# Mutating a minibinder against a ricin B lectin domain protein

The target was a ricin B lectin domain-containing protein from Mortierellaceae.

Target sequence: MVKRFPHGQQFQLKLRDENLVIDVKEGSVDGGAEIIVWSNTNGDNQKWTYEDGQIKNVKSGLVLTAGGLSANVNVAQFEGQGSDAQRYDYDDYTISTKEDEDLVLGVKSKAEGATVALVRRDNDDFKQMWEIVAL

Starting binder sequence: SIKEKKVILNNILTFLLSIANELKRKLDEKPESEEIEKIKESIEEVKKEMIDLFFSIESIKSEEEIKKAAKKVLKFIPQVIKLKIEVESQ

The two are predicted to dock like this:
Amino acid sequence: MVKRFPHGQQFQLKLRDENLVIDVKEGSVDGGAEIIVWSNTNGDNQKWTYEDGQIKNVKSGLVLTAGGLSANVNVAQFEGQGSDAQRYDYDDYTISTKEDEDLVLGVKSKAEGATVALVRRDNDDFKQMWEIVAL
Amino acid sequence: SIKEKKVILNNILTFLLSIANELKRKLDEKPESEEIEKIKESIEEVKKEMIDLFFSIESIKSEEEIKKAAKKVLKFIPQVIKLKIEVESQ
């Protein structure tokens, strides 16, 4: 099991026990594009690298960005600004913001197209648990 | 609370940006023309303003500042609707 974000290596972020990965909706390369979960297509819009705490999309070069450090805020992609809303850690299936480990990436449902948002950490909720799939 | 209002405003902004990005993609599928280029420029200007606001909301600390930001977000809604109508007319 991959226990940390790899450096210098592409990866996917797979919802635990599901065939859904973090995906930039419709393969967009634009800032503000929605981040969702979707079936694995091996598309570059579903591939990420980790650098300076930022999770960068292979296709767009933009980074996962929360709309603030609060629960229920949507995640989109934007240019890296070095903000706290763009820096993440991985530990024990959980992708948390570096600033607040109780704010974690999750979805509200396990359906294709479900929006990725920040949610309050709940160690019993599999909708906020992710596997790093090194490529 | 101010935190809850920031969440609402930035979620609206990302939704509006999603629409603007879709409109740009629809125009990219059309033959180039002076009118289409003008619409694309309008889309990019609105996107730039929305992105700037999105990042500025994170630093807001007062109710007065959040009210000003909310008014700006509300002004973007009719602008995006107008662009959608223009794109659909192409």
């Amino acid at each position: 099991m991959v226990k940390r974000f790899p450096h210098g290596q592409q990866f996917q972020l797979k919802l635990r026990d599901e065939n859904l990965v973090i995906d930039v909706k419709e393969g967009s390369v634009d800032g503000g594009a929605e981040i969702i979960v979707w079936s694995n297509t091996n598309g570059d819009n579903q591939k990420w690298t980790y650098e300076d705490g930022q999770i960068k999309n292979v296709k767009s070069g933009l980074v996962l960005t929360a709309g603030g450090l609060s629960a229920n805020v949507n995640v989109a992609q934007f240019e890296g600004q070095g903000s706290d809303a763009q820096r993440y850690d991985y530990d024990d299936y959980t992708i948390s913001t570096k600033e607040d480990e109780d704010l974690v990436l999750g979805v509200k449902s396990k359906a294709e197209g479900a929006t990725v948002a920040l949610v309050r950490r709940d160690n019993d909720d599999f909708k906020q648990m992710w596997e790093i799939v090194a490529l | 609370s101010i935190k809850e209002k920031k969440v609402i405003l930035n979620n609206i902004l990302t939704f509006l940006l999603s629409i603007a990005n879709e409109l740009k993609r629809k125009l990219d599928e059309k033959p180039e023309s002076e009118e289409i280029e003008k619409i694309k420029e309008s889309i990019e200007e609105v996107k730039k303003e929305m992105i700037d606001l999105f990042f500025s909301i994170e630093s807001i600390k007062s109710e007065e500042e959040i009210k000003k930001a909310a008014k700006k977000v509300l002004k973007f809604i009719p602008q995006v609707i107008k662009l959608k109508i223009e794109v659909e007319s192409q």

Nothing here was measured: every structure and outcome came from a prediction model.

Round 1. The binder's threonine 14, on its first helix, was mutated to leucine. The threonine had only grazed the target's Gly32, Asn74 and Ala76. Carrying leucine, the binder was predicted to bind better than the starting design. Leu14 settled against the target's Asn74, Ala76 and Phe78, probably because a longer, nonpolar side chain filled space that threonine left open. This variant became the template, the design on which further mutations were made.

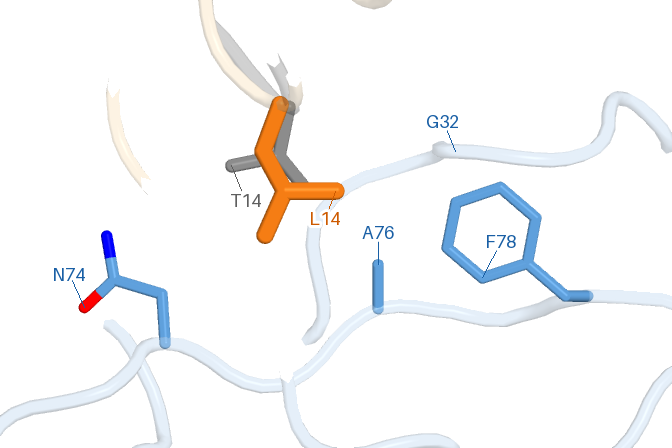
Threonine 14 to leucine, with the old side chain in gray, the new one in orange and target residues Gly32, Asn74, Ala76 and Phe78 in blue. Here and below, any dashes link polar atoms that lie close in one sampled model; some don't hold up in repeat predictions, and the text doesn't count them.

Round 2. Three binder mutations came together: asparagine 11 to tyrosine and, on the second helix, lysine 47 to tyrosine and phenylalanine 54 to methionine. Asn11 had hydrogen-bonded to the target backbone at Asn72 and Asn74, Lys47 had brushed target Asp30, and Phe54 had rested on target Gly67 and Phe78. Per the model, the set probably impaired recognition severely. No reliable binding arrangement emerged. Lost hydrogen bonds or lost aromatic packing could each have been responsible.

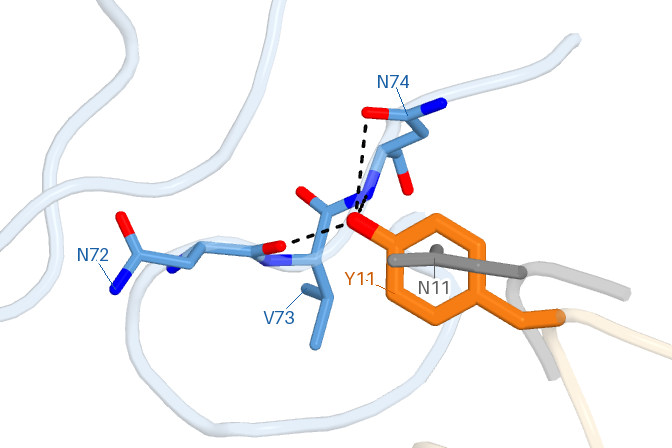
Asparagine 11 to tyrosine, beside target Asn72, Val73 and Asn74.

Round 3. The binder's asparagine 11 and phenylalanine 54 both went to glutamine, and glutamate 58 to isoleucine. The first two had the contacts just described, while Glu58, on the second helix, had touched target Gly68 and hydrogen-bonded to the backbone of Leu69. With these mutations, the binder was greatly impaired in predicted binding relative to the template. The model could not place it with confidence. Glutamine keeps asparagine's amide, but its extra length may have spoiled the fit, as could either accompanying change.

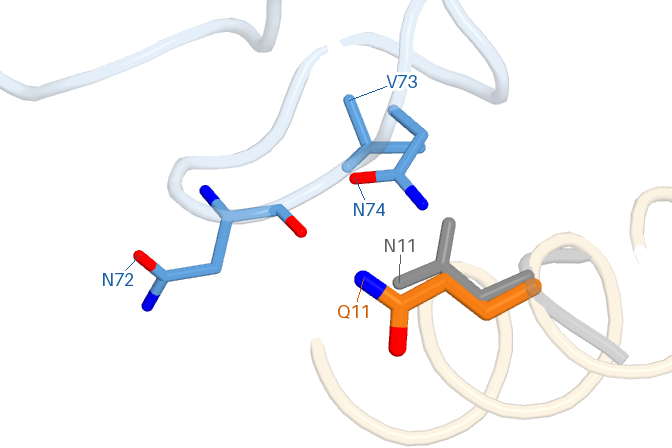
Asparagine 11 to glutamine, overlaid on the template's pose near target Asn72, Val73 and Asn74.

Round 4. This round changed the binder's asparagine 21 to lysine, phenylalanine 54 to aspartate and phenylalanine 55 to tyrosine. Asn21 had leaned on target Asp30 and hydrogen-bonded to the Gly31 backbone, while the phenylalanines had covered target Thr65, Gly67, Phe78 and Gln81. Carrying all three, the binder was expected to bind far worse than the template. Its position became uncertain. One plausible cost was putting a charge where a nonpolar ring had packed.

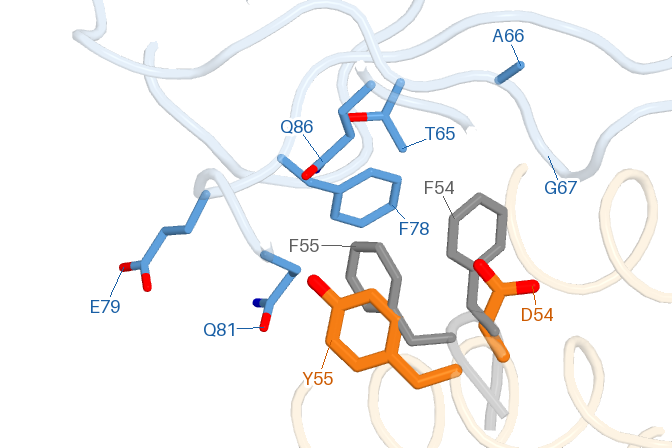
Phenylalanine 55 to tyrosine and phenylalanine 54 to aspartate, overlaid on the template's pose near target Thr65, Gly67, Phe78 and Gln81.

Round 5. The binder's leucine 14 went to lysine, isoleucine 51 to threonine and phenylalanine 54 to glutamate. All three original side chains had met the target's Phe78. According to the model, the combination probably did serious harm to recognition. There was no trustworthy pose to inspect, but burying charged groups means stripping away their water, which may have made the area around that ring a poor home for them.

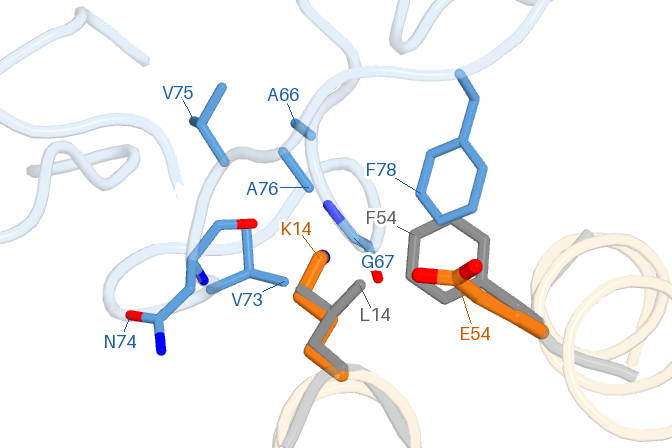
Phenylalanine 54 to glutamate and leucine 14 to lysine, overlaid on the template's pose near target Gly67, Asn74, Ala76 and Phe78.

Round 6. Along the binder's first helix, valine 7 changed to histidine, leucine 17 to tyrosine and lysine 24 to isoleucine. Val7 had contacted target Val73, Leu17 had sat against target Gly32 and Phe78, and Lys24 had formed a salt bridge with target Asp30. Relative to the template, this binder was heavily impaired in modelled binding. It found no convincing placement, so crowding by the larger rings could not be separated from loss of the charge pair.

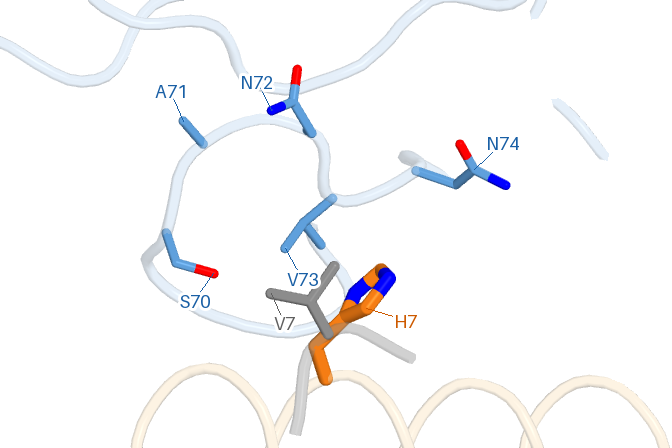
Valine 7 to histidine, beside target residues Ser70 through Asn74.

Round 7. The binder's leucines 14 and 17, both in contact with target Phe78, were mutated to isoleucine, and lysine 47, at the edge of target Asp30, to tryptophan. So altered, the binder was predicted to bind much worse than the template. Neither isoleucine reached Phe78. Trp47 met target Gly31 and the binder's Ser18 met target Glu34, but Lys24 lost its salt bridge and Phe55 left target Thr65. Isoleucine branches closer to the backbone than leucine and may have fitted poorly, although the bulky tryptophan could also have shifted the binder.

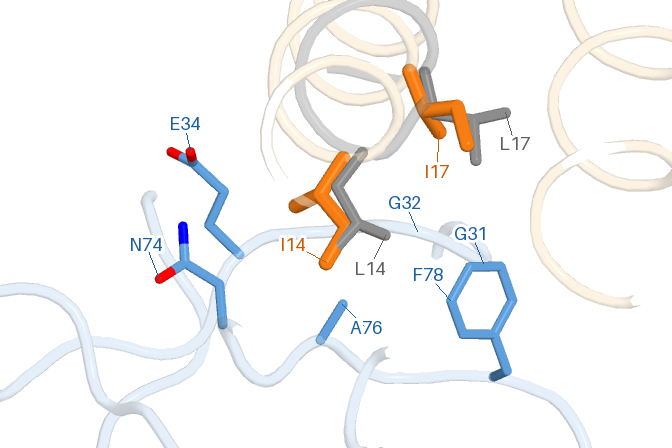
Leucines 14 and 17 to isoleucine, with target Gly32, Asn74, Ala76 and Phe78.

Round 8. The binder's leucine 17, which lay against target Gly32 and Phe78, was mutated to tyrosine on its own. Per the model, this probably weakened recognition sharply. No dependable pose remained, suggesting that the site could not accommodate tyrosine's length or its polar hydroxyl. This mutation alone could have accounted for round 6.

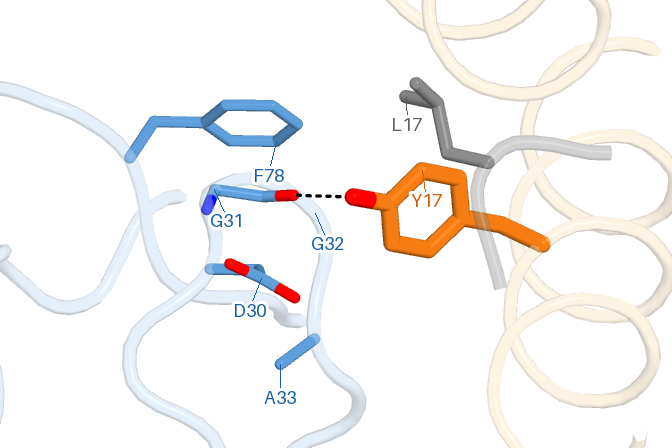
Leucine 17 to tyrosine, near target Asp30, Gly31, Gly32, Ala33 and Phe78.

Round 9. The mutation was valine 7 to alanine, where the binder touched target Val73. Carrying alanine, the binder was essentially unchanged from the template in computed binding. Ala7 only skimmed target Ser70 and Val73, so valine's packing apparently contributed little. The template kept valine.

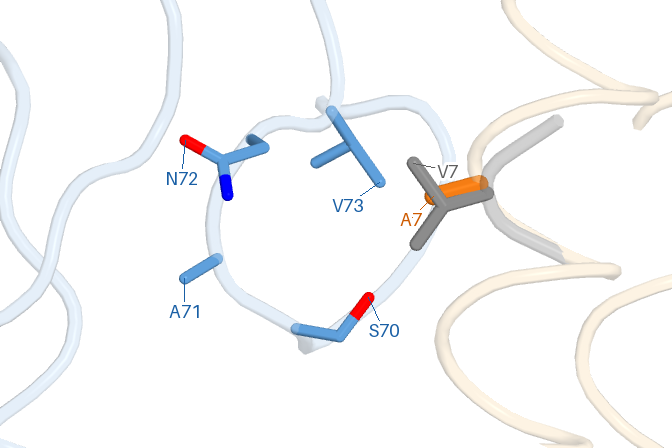
Valine 7 to alanine, beside target Ser70, Ala71, Asn72 and Val73.

Round 10. The binder's asparagine 10 went to alanine. From the first helix, it had touched target Gly67 and hydrogen-bonded to its backbone. With alanine, the binder was predicted to bind better than the template. Ala10 kept the contact without the hydrogen bond. That bond may not have repaid the cost of removing water from the amide, and alanine also suits a helix better. This variant became the template.

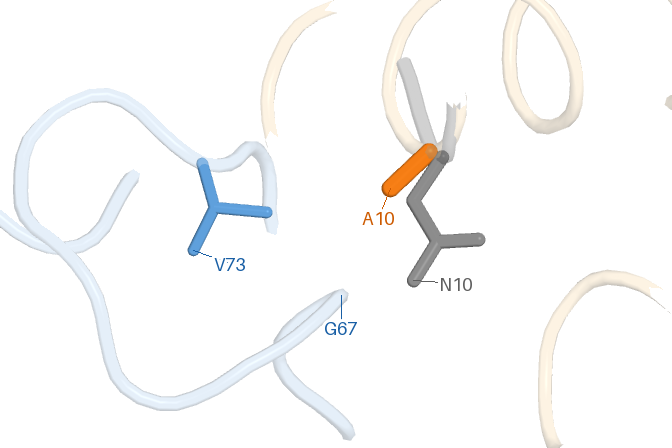
Asparagine 10 to alanine, with target Gly67 and Val73.

Round 11. On the binder's second helix, isoleucine 51, a neighbor of target Phe78, changed to histidine. The model indicated that recognition probably stayed intact. His51 still met Phe78, although the binder's Leu17 slipped off target Gly32. Position 51 seemed to tolerate a more polar side chain, but the mutation was not carried forward.

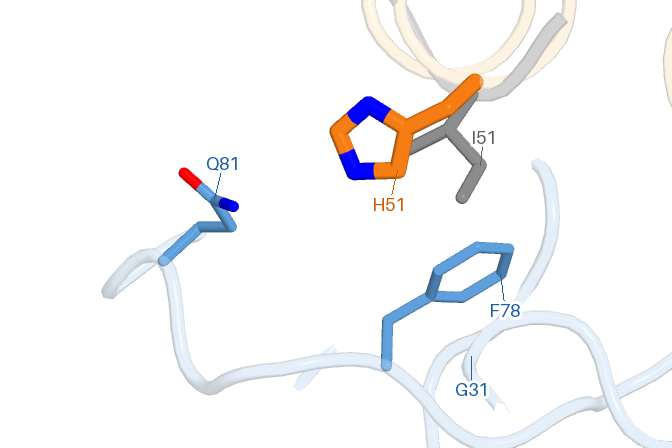
Isoleucine 51 to histidine, with target Gly31, Phe78 and Gln81.

Round 12. The binder's leucine 14 went to alanine, phenylalanine 55 to methionine and glutamate 58 to leucine. Leu14 had covered target Asn74, Ala76 and Phe78, and Phe55 target Thr65, Phe78 and Gln81. In this template, Glu58 had made only glancing contact with target Leu69, Ser83 and Ala85. Carrying the trio, the binder was strongly impaired in predicted binding. The model settled on no clear pose, perhaps because too much packing around Phe78 had been removed at once.

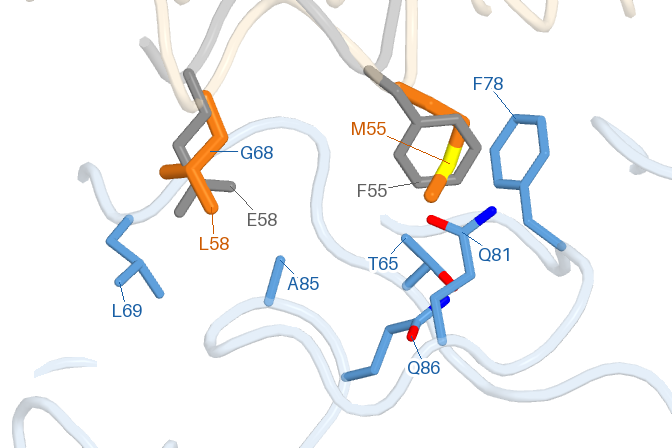
Phenylalanine 55 to methionine and glutamate 58 to leucine, near target Thr65, Leu69, Phe78 and Gln81.

Round 13. The binder's arginine 25, which formed a salt bridge from the first helix to target Glu26, was mutated to serine. With serine, the binder was expected to bind about as well as the template. Ser25 made no lasting contact with the target. Salt bridges exposed to water often add little, which may have been true here. Arginine stayed.

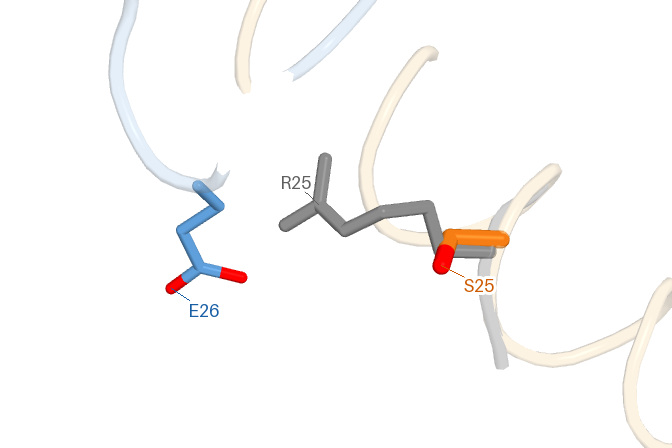
Arginine 25 to serine, with target Glu26.

Round 14. This round mutated the binder's leucine 17 to lysine and phenylalanines 54 and 55 to asparagine. Each had pressed against target Phe78. Per the model, these changes probably damaged recognition badly. The resulting complex was too uncertain to interpret, but the outcome fitted the idea that this ring needed mostly nonpolar neighbors.

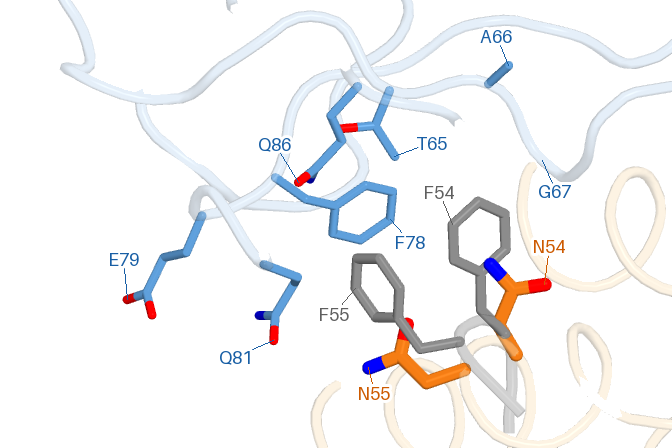
Phenylalanines 54 and 55 to asparagine, overlaid on the template's pose near target Thr65, Gly67, Phe78 and Gln81.

Round 15. The binder's leucine 14 went back to threonine, alongside lysine 30 to leucine and isoleucine 51 to glutamate. Leu14 and Ile51 had both touched target Phe78, while Lys30 sat in a loop with no stable target contact. Compared with the template, the variant was impaired in modelled binding. Thr14 lost Phe78 and only brushed target Gly32, Asn74 and Ala76, whereas Glu51 still reached the ring and Leu30 remained uninvolved. Given round 1, losing Leu14 was the likeliest cause, though the other mutations may have contributed.

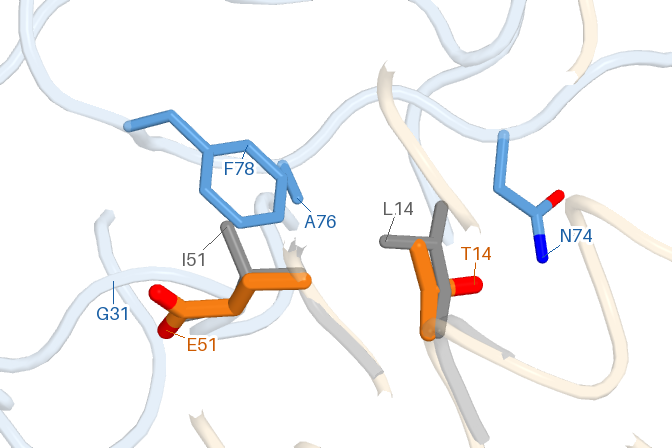
Leucine 14 to threonine and isoleucine 51 to glutamate, with target Gly31, Asn74, Ala76 and Phe78.

Round 16. The binder's valine 7, now resting on target Asn72 and Val73, changed to asparagine. Carrying it, the binder was predicted to bind far worse than the template. Asn7 traded that packing for hydrogen bonds to target Ser70 and the backbone of Ala71. Since alanine had been tolerated, the trouble probably lay in accommodating a polar amide rather than in losing valine.

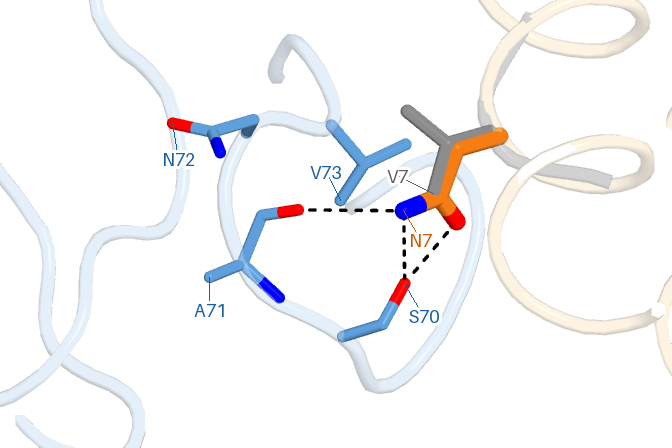
Valine 7 to asparagine, beside target Ser70, Ala71, Asn72 and Val73.

Round 17. The binder's asparagine 11, hydrogen-bonded to the target backbone at Asn72 and Asn74, was mutated to glutamate. In the model, this probably caused a large loss of recognition. Glu11 bonded to Asn74 but no longer to Asn72. The binder's Val7, Ala10 and Leu14 lost contact with target Asn72, Gly67 and Asn74, respectively, and its Glu44 came close to the like-charged target Asp30. Glutamate is longer than asparagine and its carboxylate cannot donate a hydrogen bond, so it may have pushed the helix out of position.

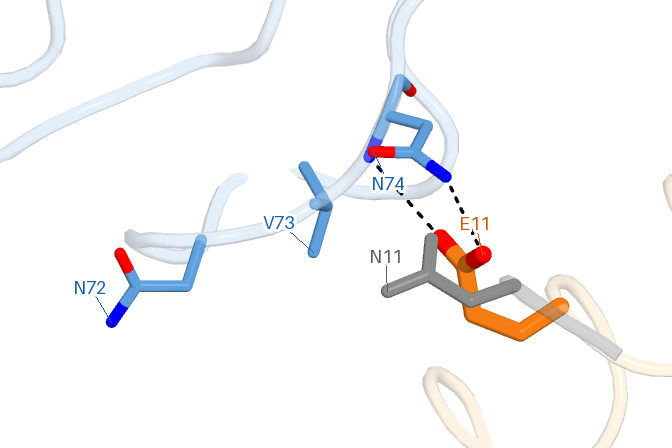
Asparagine 11 to glutamate, beside target Asn72, Val73 and Asn74.

Round 18. The binder's leucine 17 went to phenylalanine, isoleucine 51 to threonine and lysine 82 to glutamate. Leu17 had touched target Gly32 and Phe78, Ile51 had shared that ring, and Lys82, on the third helix, had no regular target partner. With these mutations, the binder was improved over the template in predicted binding. Phe17 and Thr51 kept their predecessors' partners, Glu82 stayed out of the interface, and the binder's Glu58 gained packing against target Leu69. Phenylalanine may have filled the site better without the burden of tyrosine's hydroxyl, but no variant isolated its effect. All three mutations entered the template.

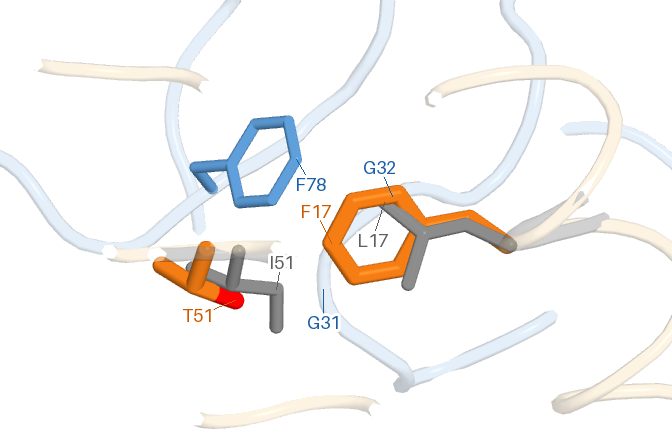
Leucine 17 to phenylalanine and isoleucine 51 to threonine, with target Gly31, Gly32 and Phe78.

Round 19. The binder's lysine 67, a third-helix residue without any persistent target contact, changed to alanine. Carrying this mutation, the binder was predicted to bind much like the template. Ala67 did not engage the target either, which probably explained the result, and it was not kept.

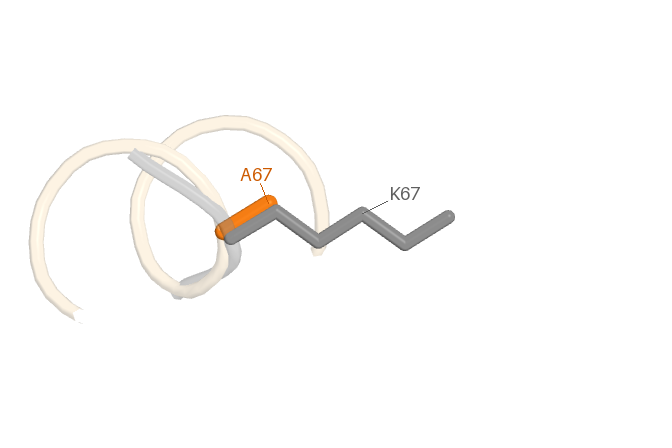
Lysine 67 to alanine on the binder, with no target residue near enough to draw.

The best design came from round 18 and was predicted to bind far better than the start, with a confidently modelled interface. It carried asparagine 10 to alanine, threonine 14 to leucine, leucine 17 to phenylalanine, isoleucine 51 to threonine and lysine 82 to glutamate.

Final binder sequence: SIKEKKVILANILLFLFSIANELKRKLDEKPESEEIEKIKESIEEVKKEMTDLFFSIESIKSEEEIKKAAKKVLKFIPQVIELKIEVESQ

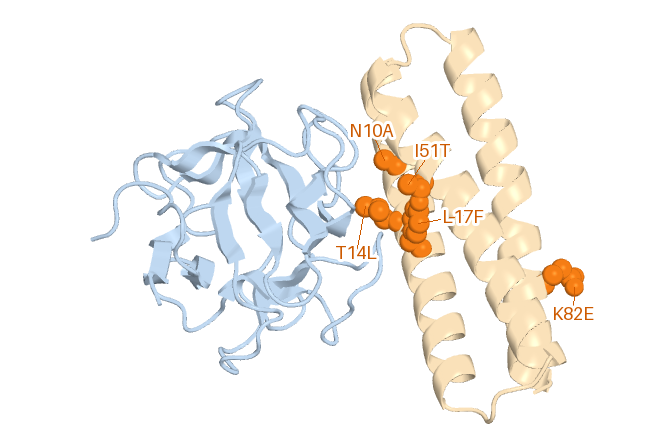
The final complex, with the target in pale blue, the binder in pale orange and the side chains that differ from the start as orange spheres.

Above all, the predictions favored a nonpolar cluster around the target's Phe78, supplied by two binder helices: leucine at 14, phenylalanine or leucine at 17, and phenylalanines at 54 and 55. Every variant that replaced either of the last two fared much worse, although neither was mutated alone. Binder position 51 was more forgiving, accepting histidine and, alongside other mutations, threonine.

Along the target's stretch from Gly67 to Asn74, the model preferred compact binder side chains: valine or alanine at 7, alanine at 10, and asparagine at 11 to hydrogen-bond with the target backbone. Near target Asp30, the best design retained Asn21, Lys24 and Lys47, whose individual worth went untested, while its Arg25 salt bridge appeared dispensable.

The predictions argued against asparagine at binder position 7, glutamate at 11, threonine at 14 and tyrosine at 17, and, less directly, against charged side chains at 14, 17 and 54. They generally favored close nonpolar packing over additional hydrogen bonds, provided the binder's Asn11 stayed in place.